# Shaping an antibody interface against MLP328

The target, MLP-like protein 328 (MLP328) from Arabidopsis thaliana: MATSGTYVTEVPLKGSAEKHYKRWRSENHLFPDAIGHHIQGVTIHDGEWDSHGAIKIWNYTCDGKPEVFKERREIDDENMAVTFRGLEGHVMEQLKVYDVIFQFIQKSPDDIICKITMIWEKQNDDMPEPSNYMKFVKSLAADMDDHVLKA

The starting antibody Fv: VH: EVQLVQSGAEVKKPGSSVKVSCKASGGTFSSYAIGWVRQAPGQGLEWMGGIIPIFGTADYAQKFQGRVTITADESTTTAYMELSGLTSDDTAVYYCAREGYYWYGMDVWGQGTTVTVSS VL: EIVLTQSPDFQSVTPKEKVTITCRASQSIGSSLHWYQQKPDQPPKLLIKYASQSFSGVPSRFSGSGSGTDFTLTINGLEAEDAGTYYCHQSSSLPYTFGPGTKVDIK

Backbone model:
Amino acid sequence: MATSGTYVTEVPLKGSAEKHYKRWRSENHLFPDAIGHHIQGVTIHDGEWDSHGAIKIWNYTCDGKPEVFKERREIDDENMAVTFRGLEGHVMEQLKVYDVIFQFIQKSPDDIICKITMIWEKQNDDMPEPSNYMKFVKSLAADMDDHVLKA
Amino acid sequence: EVQLVQSGAEVKKPGSSVKVSCKASGGTFSSYAIGWVRQAPGQGLEWMGGIIPIFGTADYAQKFQGRVTITADESTTTAYMELSGLTSDDTAVYYCAREGYYWYGMDVWGQGTTVTVSS
Amino acid sequence: EIVLTQSPDFQSVTPKEKVTITCRASQSIGSSLHWYQQKPDQPPKLLIKYASQSFSGVPSRFSGSGSGTDFTLTINGLEAEDAGTYYCHQSSSLPYTFGPGTKVDIK
Repeated sequence: MATSGTYVTEVPLKGSAEKHYKRWRSENHLFPDAIGHHIQGVTIHDGEWDSHGAIKIWNYTCDGKPEVFKERREIDDENMAVTFRGLEGHVMEQLKVYDVIFQFIQKSPDDIICKITMIWEKQNDDMPEPSNYMKFVKSLAADMDDHVLKA
Repeated sequence: EVQLVQSGAEVKKPGSSVKVSCKASGGTFSSYAIGWVRQAPGQGLEWMGGIIPIFGTADYAQKFQGRVTITADESTTTAYMELSGLTSDDTAVYYCAREGYYWYGMDVWGQGTTVTVSS
Repeated sequence: EIVLTQSPDFQSVTPKEKVTITCRASQSIGSSLHWYQQKPDQPPKLLIKYASQSFSGVPSRFSGSGSGTDFTLTINGLEAEDAGTYYCHQSSSLPYTFGPGTKVDIK
């Protein structure tokens, strides 16, 4: 059983990579309205909505269980990628490293992919691999798709 | 159903400290934010700070930074607020409150603790 | 720190009339604004969460609207028991803040 690893997946989306990237990079305050069954709240702990290095707290429901997560984000505009680096939360009781990268890549005029990379390390050998969290973040990207198009 | 019960009223001298407890019953203590809000006589509500127990650290309004300490004890499901360097301007009712199930505002409030600072 | 302002400071209203209270934020807070009612010598009670969502058990005469920086609480058909002070509260950015309050009296 691996004690650390990297998951990579791709989620097909529609429209503009720049608009999808902007939503994830700068507009997290819109998440509760758009995908409220997944994300119930996002609060700025430090910085601004669009700041590199900002710290935000997320309230979400994963597998029917409400959880809380604090992250510091890194913004890479050149690659249209945002990284959420795990600081505190329910997930950090299972994992001592939990970093999630969302990259938006334009494949054609109306087709994009969201490449999701999850870098993780277990707190100890008894902890499960974070496959449930990968399933969760995939669903966030997929369900946000319609709401970015409407904006 | 979640209830918040606070410690009793206190009379304090200037320069001292007060520590107010907030015991939660029902619900899950570790994943919900507990905030502290005070109200001076005839005045509005003032957010002092809050804690999410699983984080173990608190966040404070700038006005109270350095004078207030907020902690949580998961084993007793109790949050605490300690305010030091008391002056007569700190005379107020102090409330603890919980953010709702999905963090949509403060849905459960304690009964309030009156702290009177007089010489 | 996000500043909330409320208008009016005070309102004396005839029963069954409409009450409108506004709250303005110093920067955009999306829909992360909540409304509370406080009666004398009681803790506040949550009325409206997330700008427009009625909290459990709140009479239908209370409604909220708005997003971004401008928000409104409406009491459509004021009842005698609605007298009290109403506060807005933002949870978009720490530190959280409250508006200064709007007192509503029965004429």

The site spans several target strands and neighbouring helices. The heavy chain (HC) covers target I57, V68 and H90 with CDR-H2 and reaches Q40 and P66 with CDR-H3. The light chain (LC) lies along target T43 to H45 and touches P32 and D33.

Antibody residues carry HC or LC and are numbered sequentially along each chain; unprefixed residues are the target's. All structures here are predictions, and every outcome comes from comparing computed interfaces, with nothing measured.

## CDR-H3 and the strand contacts

What does HC Y101D + LC L94Y do? HC Y101 rests against P66, while LC L94 touches H45 and shares a backbone hydrogen bond with I44.

Result: The variant ranks about level with the start, which remains the current lead. HC D101 lets go of P66, while LC Y94 keeps the backbone bond and covers T43, H45 and I57. Loss and gain may cancel.

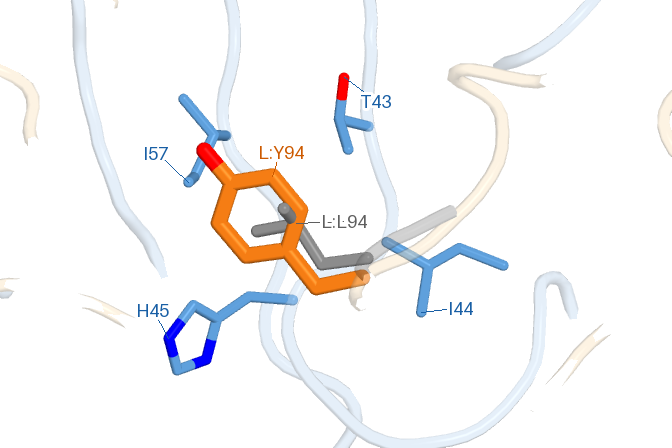
LC L94Y, with the old side chain gray, the new one orange, and target T43, I44, H45 and I57 blue. The close-ups each come from a single predicted structure, whose polar contacts are dashed; the text follows the consensus of the predictions, so the two can differ.

How does HC F55W + HC Y101D fare? Alongside the same change near P66, it enlarges a ring lying among I57, V68, K70 and E88.

Result: It scores far below the current lead, and the complex cannot be modelled reliably. Since HC D101 is tolerated in the previous variant, the likelier problem is tryptophan's bulk.

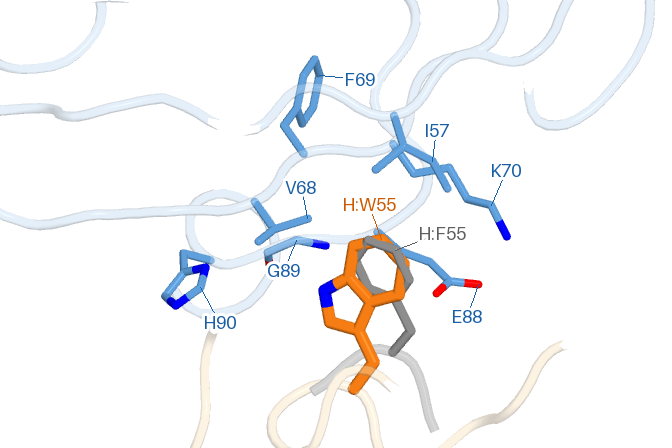
HC F55W among target I57, V68, K70 and E88.

What about HC Y101D + HC G105A? HC Y101 touches P66, while HC G105, also in CDR-H3, has no stable target contact.

Result: This pair ranks slightly better and becomes the current lead. HC D101 only grazes Q40 and HC A105 stays off the target, so the contacts do not explain the gain.

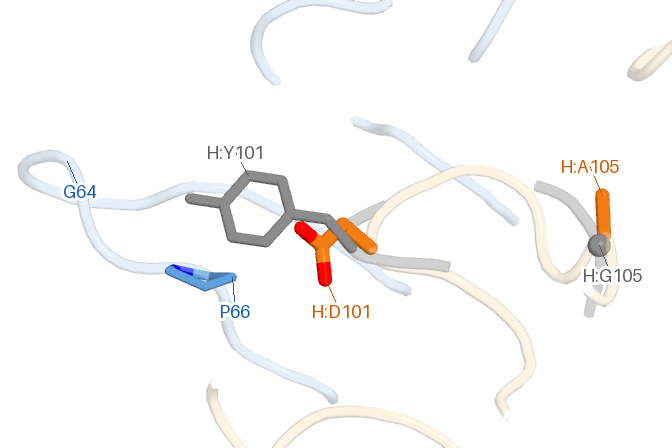
HC Y101D + HC G105A near target G64 and P66.

## CDR-L3, CDR-H2 and the base of CDR-H3

What follows from HC A105G + LC S92R? HC A105 has no target partner; LC S92 hydrogen-bonds to W49 and pairs its backbone with that of I44.

Result: Predicted binding is far weaker, with no dependable placement of the antibody. The start accommodates HC G105, so arginine is the likelier cause, perhaps too long for serine's space.

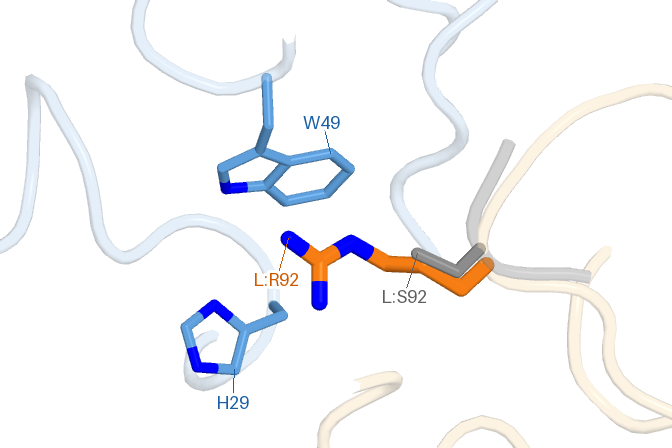
LC S92R beside target H29 and W49.

How does CDR-H2 respond to HC I52N + HC I54Y? HC I52 lies against I57 and V68, and HC I54 against H90 and E93.

Result: The variant ranks worse. HC Y54 adds contact with V68 and G89 and hydrogen-bonds to E93 and the G89 and H90 backbone. However, HC N52 disengages, and HC F55 loses I57 and K70. Lost hydrophobic packing may outweigh the new bonds, though neither substitution is tested alone.

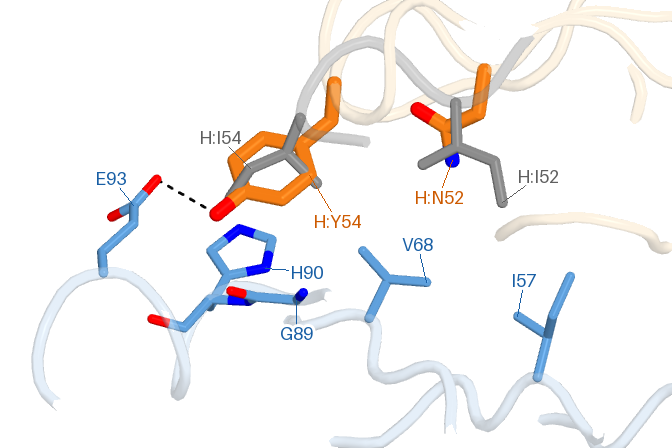
HC I52N + HC I54Y with target I57, V68, G89, H90 and E93.

What does HC A105G + LC S92Y bring? It trims the noncontacting alanine and puts a ring in place of the serine bonded to I44 and W49.

Result: It scores far below the current lead, and its position on the target is uncertain. Two chemically different large residues now fare alike at LC 92, suggesting a size limit, although both come with HC A105G.

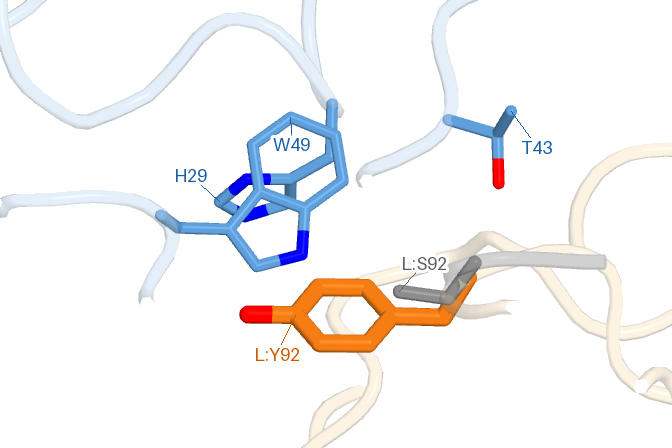
LC S92Y near target H29, T43 and W49.

What happens with HC A105Y + HC M106F + HC V108Y? None of these CDR-H3 residues consistently touches the target.

Result: The variant ranks far worse and yields no trustworthy complex. The added rings may distort the loop's base or its fit against the light chain.

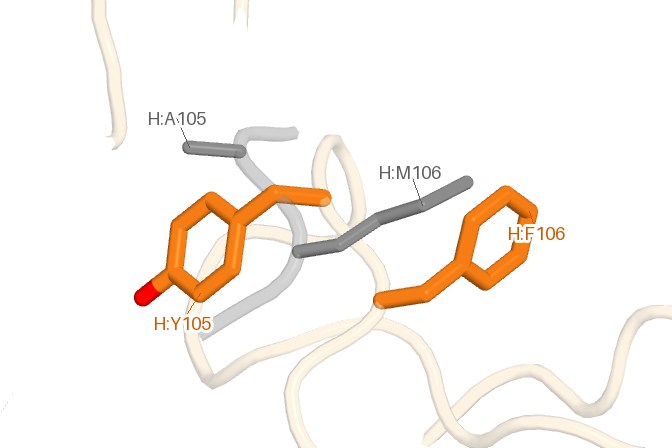
HC A105Y + HC M106F, with no target residue close enough to draw.

Where does HC I54M + HC A105G land? HC I54 meets H90 and E93, while HC A105 has no direct partner.

Result: It is predicted to bind more tightly and becomes the current lead. HC M54 keeps H90 and E93 and adds V68 and G89, while HC G105 stays out of contact. Flexible, unbranched methionine may follow this surface better than isoleucine.

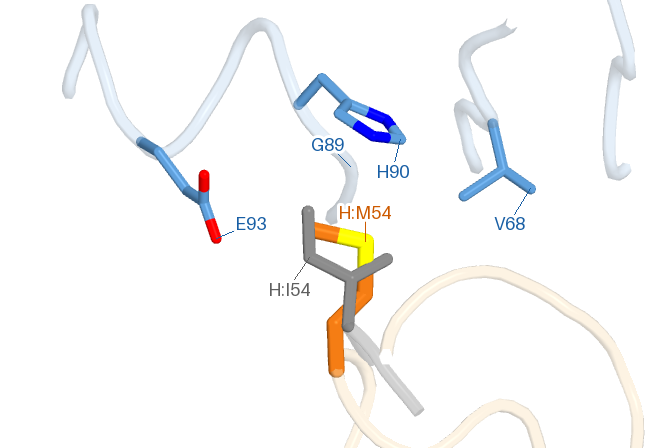
HC I54M beside target V68, G89, H90 and E93.

What is the effect of HC S31D + HC M54I? HC S31 in CDR-H1 skims V68 and H90, while HC M54 spans V68, G89, H90 and E93.

Result: The pair scores below the current lead. HC D31 finds no lasting partner, and HC I54 retreats to H90 and E93. Shorter reach, added negative charge or both could be responsible.

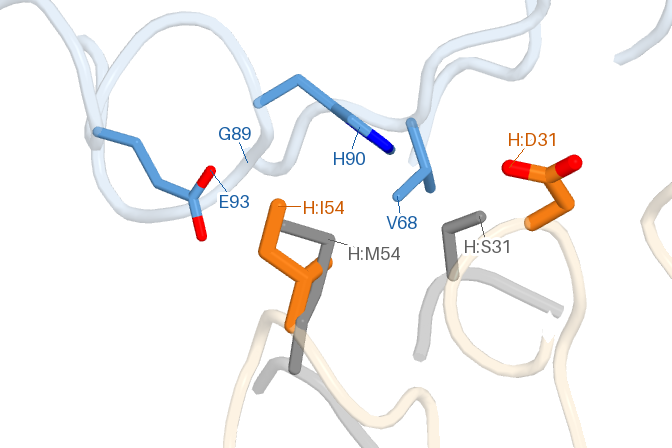
HC S31D + HC M54I near target V68, G89, H90 and E93.

## The light-chain rim and the heavy-chain loops

How does HC M54I + LC Q53R compare? It replaces the methionine covering V68, G89, H90 and E93, and a CDR-L2 glutamine with no regular contact.

Result: It ranks far worse, although LC R53 forms a salt bridge with D33. HC I54 gives up V68 and G89, and HC Y104 loses its packing against Q40. The charge pair may come at the expense of fit elsewhere.

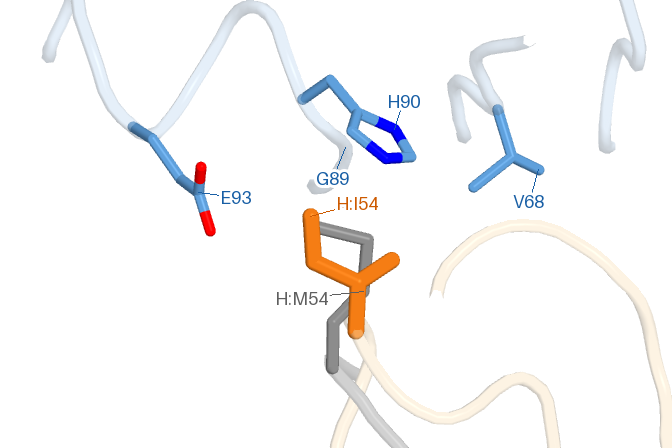
HC M54I with target V68, G89, H90 and E93.

What comes of LC S31K + LC S93R? LC S31 in CDR-L1 hydrogen-bonds to D33, and LC S93 in CDR-L3 brushes T43 and I44.

Result: The variant scores above the current lead and replaces it. LC K31 forms a salt bridge with D33. LC R93 lies along I44, hydrogen-bonds to the G47 backbone and forms a salt bridge with E48. Long, positive side chains plausibly suit these acidic spots, though their separate contributions are unknown.

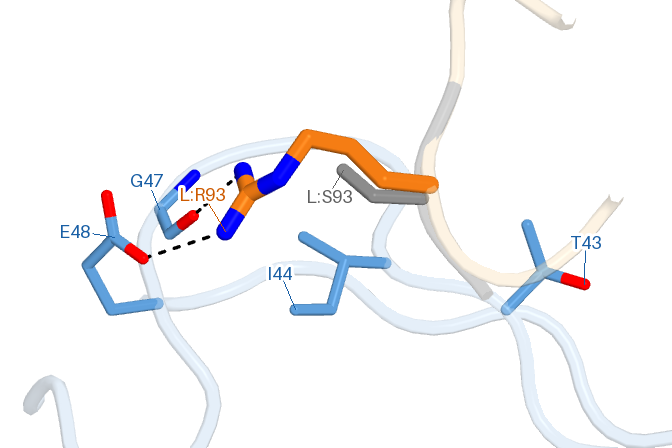
LC S93R among target T43, I44, G47 and E48.

What does HC M54I do alone? In the current lead, the methionine touches G89 and H90.

Result: Binding is predicted to weaken. HC I54 meets H90 and E93 but misses G89, and LC L94 loses H45. New hydrogen bonds from HC S31 to H90 and the P66 backbone apparently do not compensate. This isolates a preference for methionine over isoleucine, probably a matter of shape.

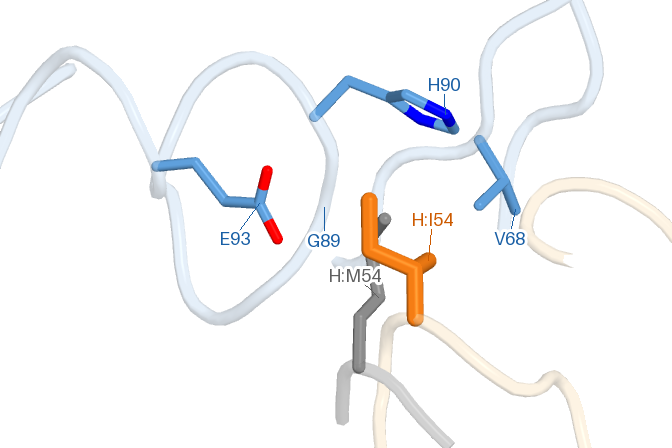
HC M54I facing target V68, G89, H90 and E93.

What about HC W103Y + LC R93W? HC W103 lies against N59, P66, E67 and V68, while LC R93 engages I44, G47 and E48.

Result: The pair ranks far worse, leaving the binding arrangement unresolved. Tyrosine offers less surface than tryptophan, and LC W93 cannot form a salt bridge; either could matter.

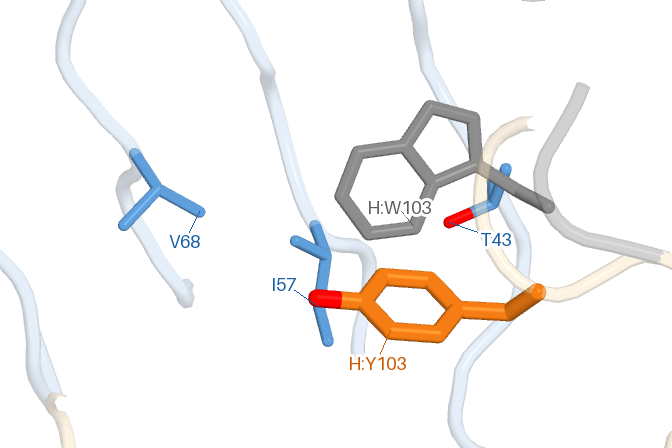
HC W103Y near target T43, I57 and V68, with the old binder laid onto the new pose.

How does HC M54I + LC K31R + LC R93S perform? HC M54 touches G89 and H90, LC K31 pairs with D33, and LC R93 holds I44, G47 and E48.

Result: It is predicted to bind far more weakly, without a reliable model of its contacts. Removing the favored methionine and the partner for E48 may compound the cost. LC K31R, which keeps its charge, cannot be judged separately.

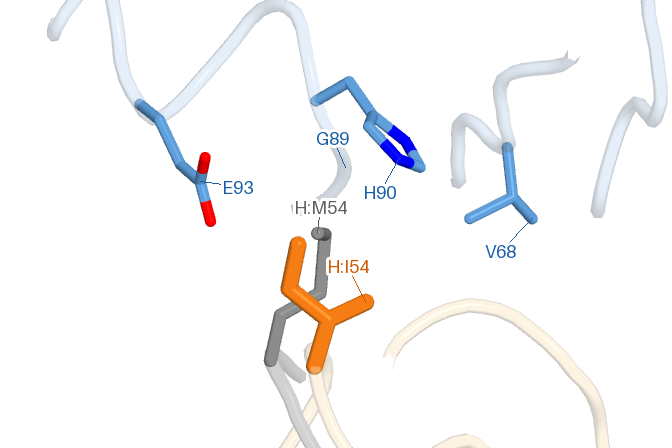
HC M54I alongside target V68, G89, H90 and E93.

What changes with HC D101P + LC G30Y? Neither the CDR-H3 aspartate nor the CDR-L1 glycine maintains contact with the target.

Result: This variant ranks better and becomes the current lead. HC P101 settles against P66, while LC Y30 covers H29, L30 and D33 and hydrogen-bonds to D33. Either new contact could help, and proline may also stiffen its loop.

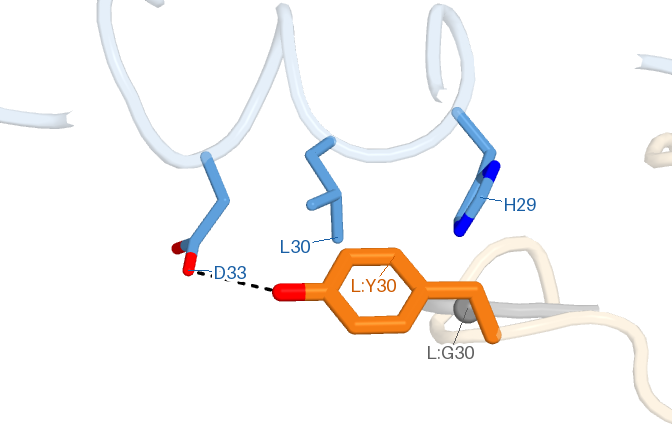
LC G30Y beside target H29, L30 and D33.

Where does HC P101Y + LC K31M + LC Y50K stand? HC P101 touches P66, LC K31 pairs with D33, and LC Y50 in CDR-L2 rests against P32.

Result: It scores below the current lead. HC Y101 keeps P66, but LC M31 loses the salt bridge and LC K50 only skims P32 and Q40. LC Y30 also loses L30 and D33, so a loosened hold on this helix is the likely cause.

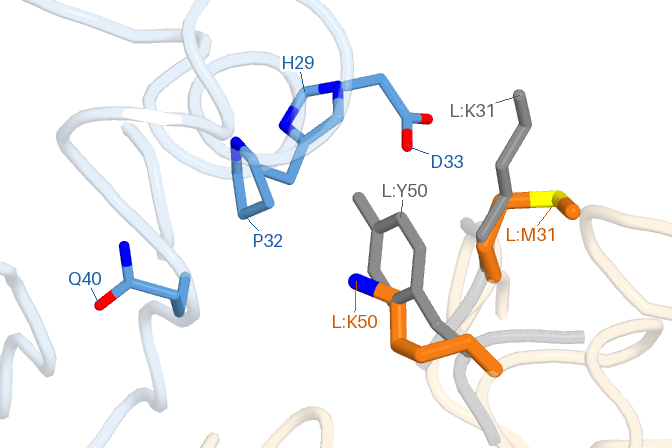
LC K31M + LC Y50K near target H29, P32, D33 and Q40.

## The whole interface

The best design carries HC I54M + HC Y101P + LC G30Y + LC S31K + LC S93R. It ranks far better than the start, and its interface is predicted with confidence.

Its sequence: VH: EVQLVQSGAEVKKPGSSVKVSCKASGGTFSSYAIGWVRQAPGQGLEWMGGIIPMFGTADYAQKFQGRVTITADESTTTAYMELSGLTSDDTAVYYCAREGPYWYGMDVWGQGTTVTVSS VL: EIVLTQSPDFQSVTPKEKVTITCRASQSIYKSLHWYQQKPDQPPKLLIKYASQSFSGVPSRFSGSGSGTDFTLTINGLEAEDAGTYYCHQSSRLPYTFGPGTKVDIK

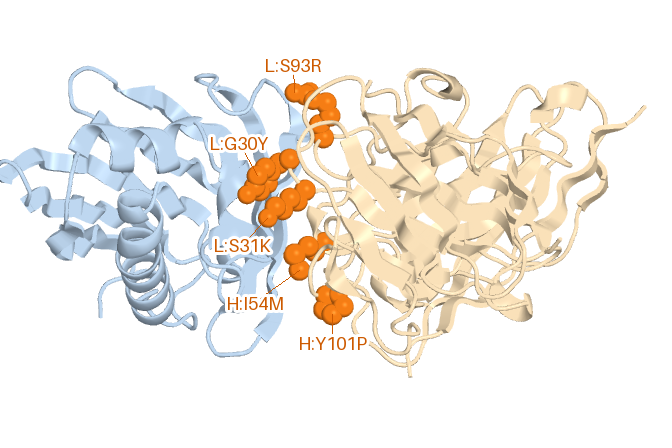
The final complex, with the target pale blue, the binder pale orange and side chains that differ from the start as orange spheres.

On the heavy chain, the predictions favor hydrophobic cover around I57 and V68 from HC I52, HC F55 and HC W103, with flexible HC M54 against G89 and H90. HC P101 meets P66, and HC Y102 and HC Y104 meet Q40.

On the light chain, they favor aromatic LC Y30 and LC Y50 against the helix, positive LC K31 facing D33, and positive LC R93 facing E48. Backbone hydrogen bonds from LC S91, LC S92 and LC L94 hold CDR-L3 along T43 and I44.

The predictions disfavor isoleucine at HC 54. Less certainly, because the substitutions come in combinations, they also argue against bulk at LC 92, tryptophan at HC 55, asparagine at HC 52, several added rings at the base of CDR-H3, and polar bonds gained at the cost of existing packing.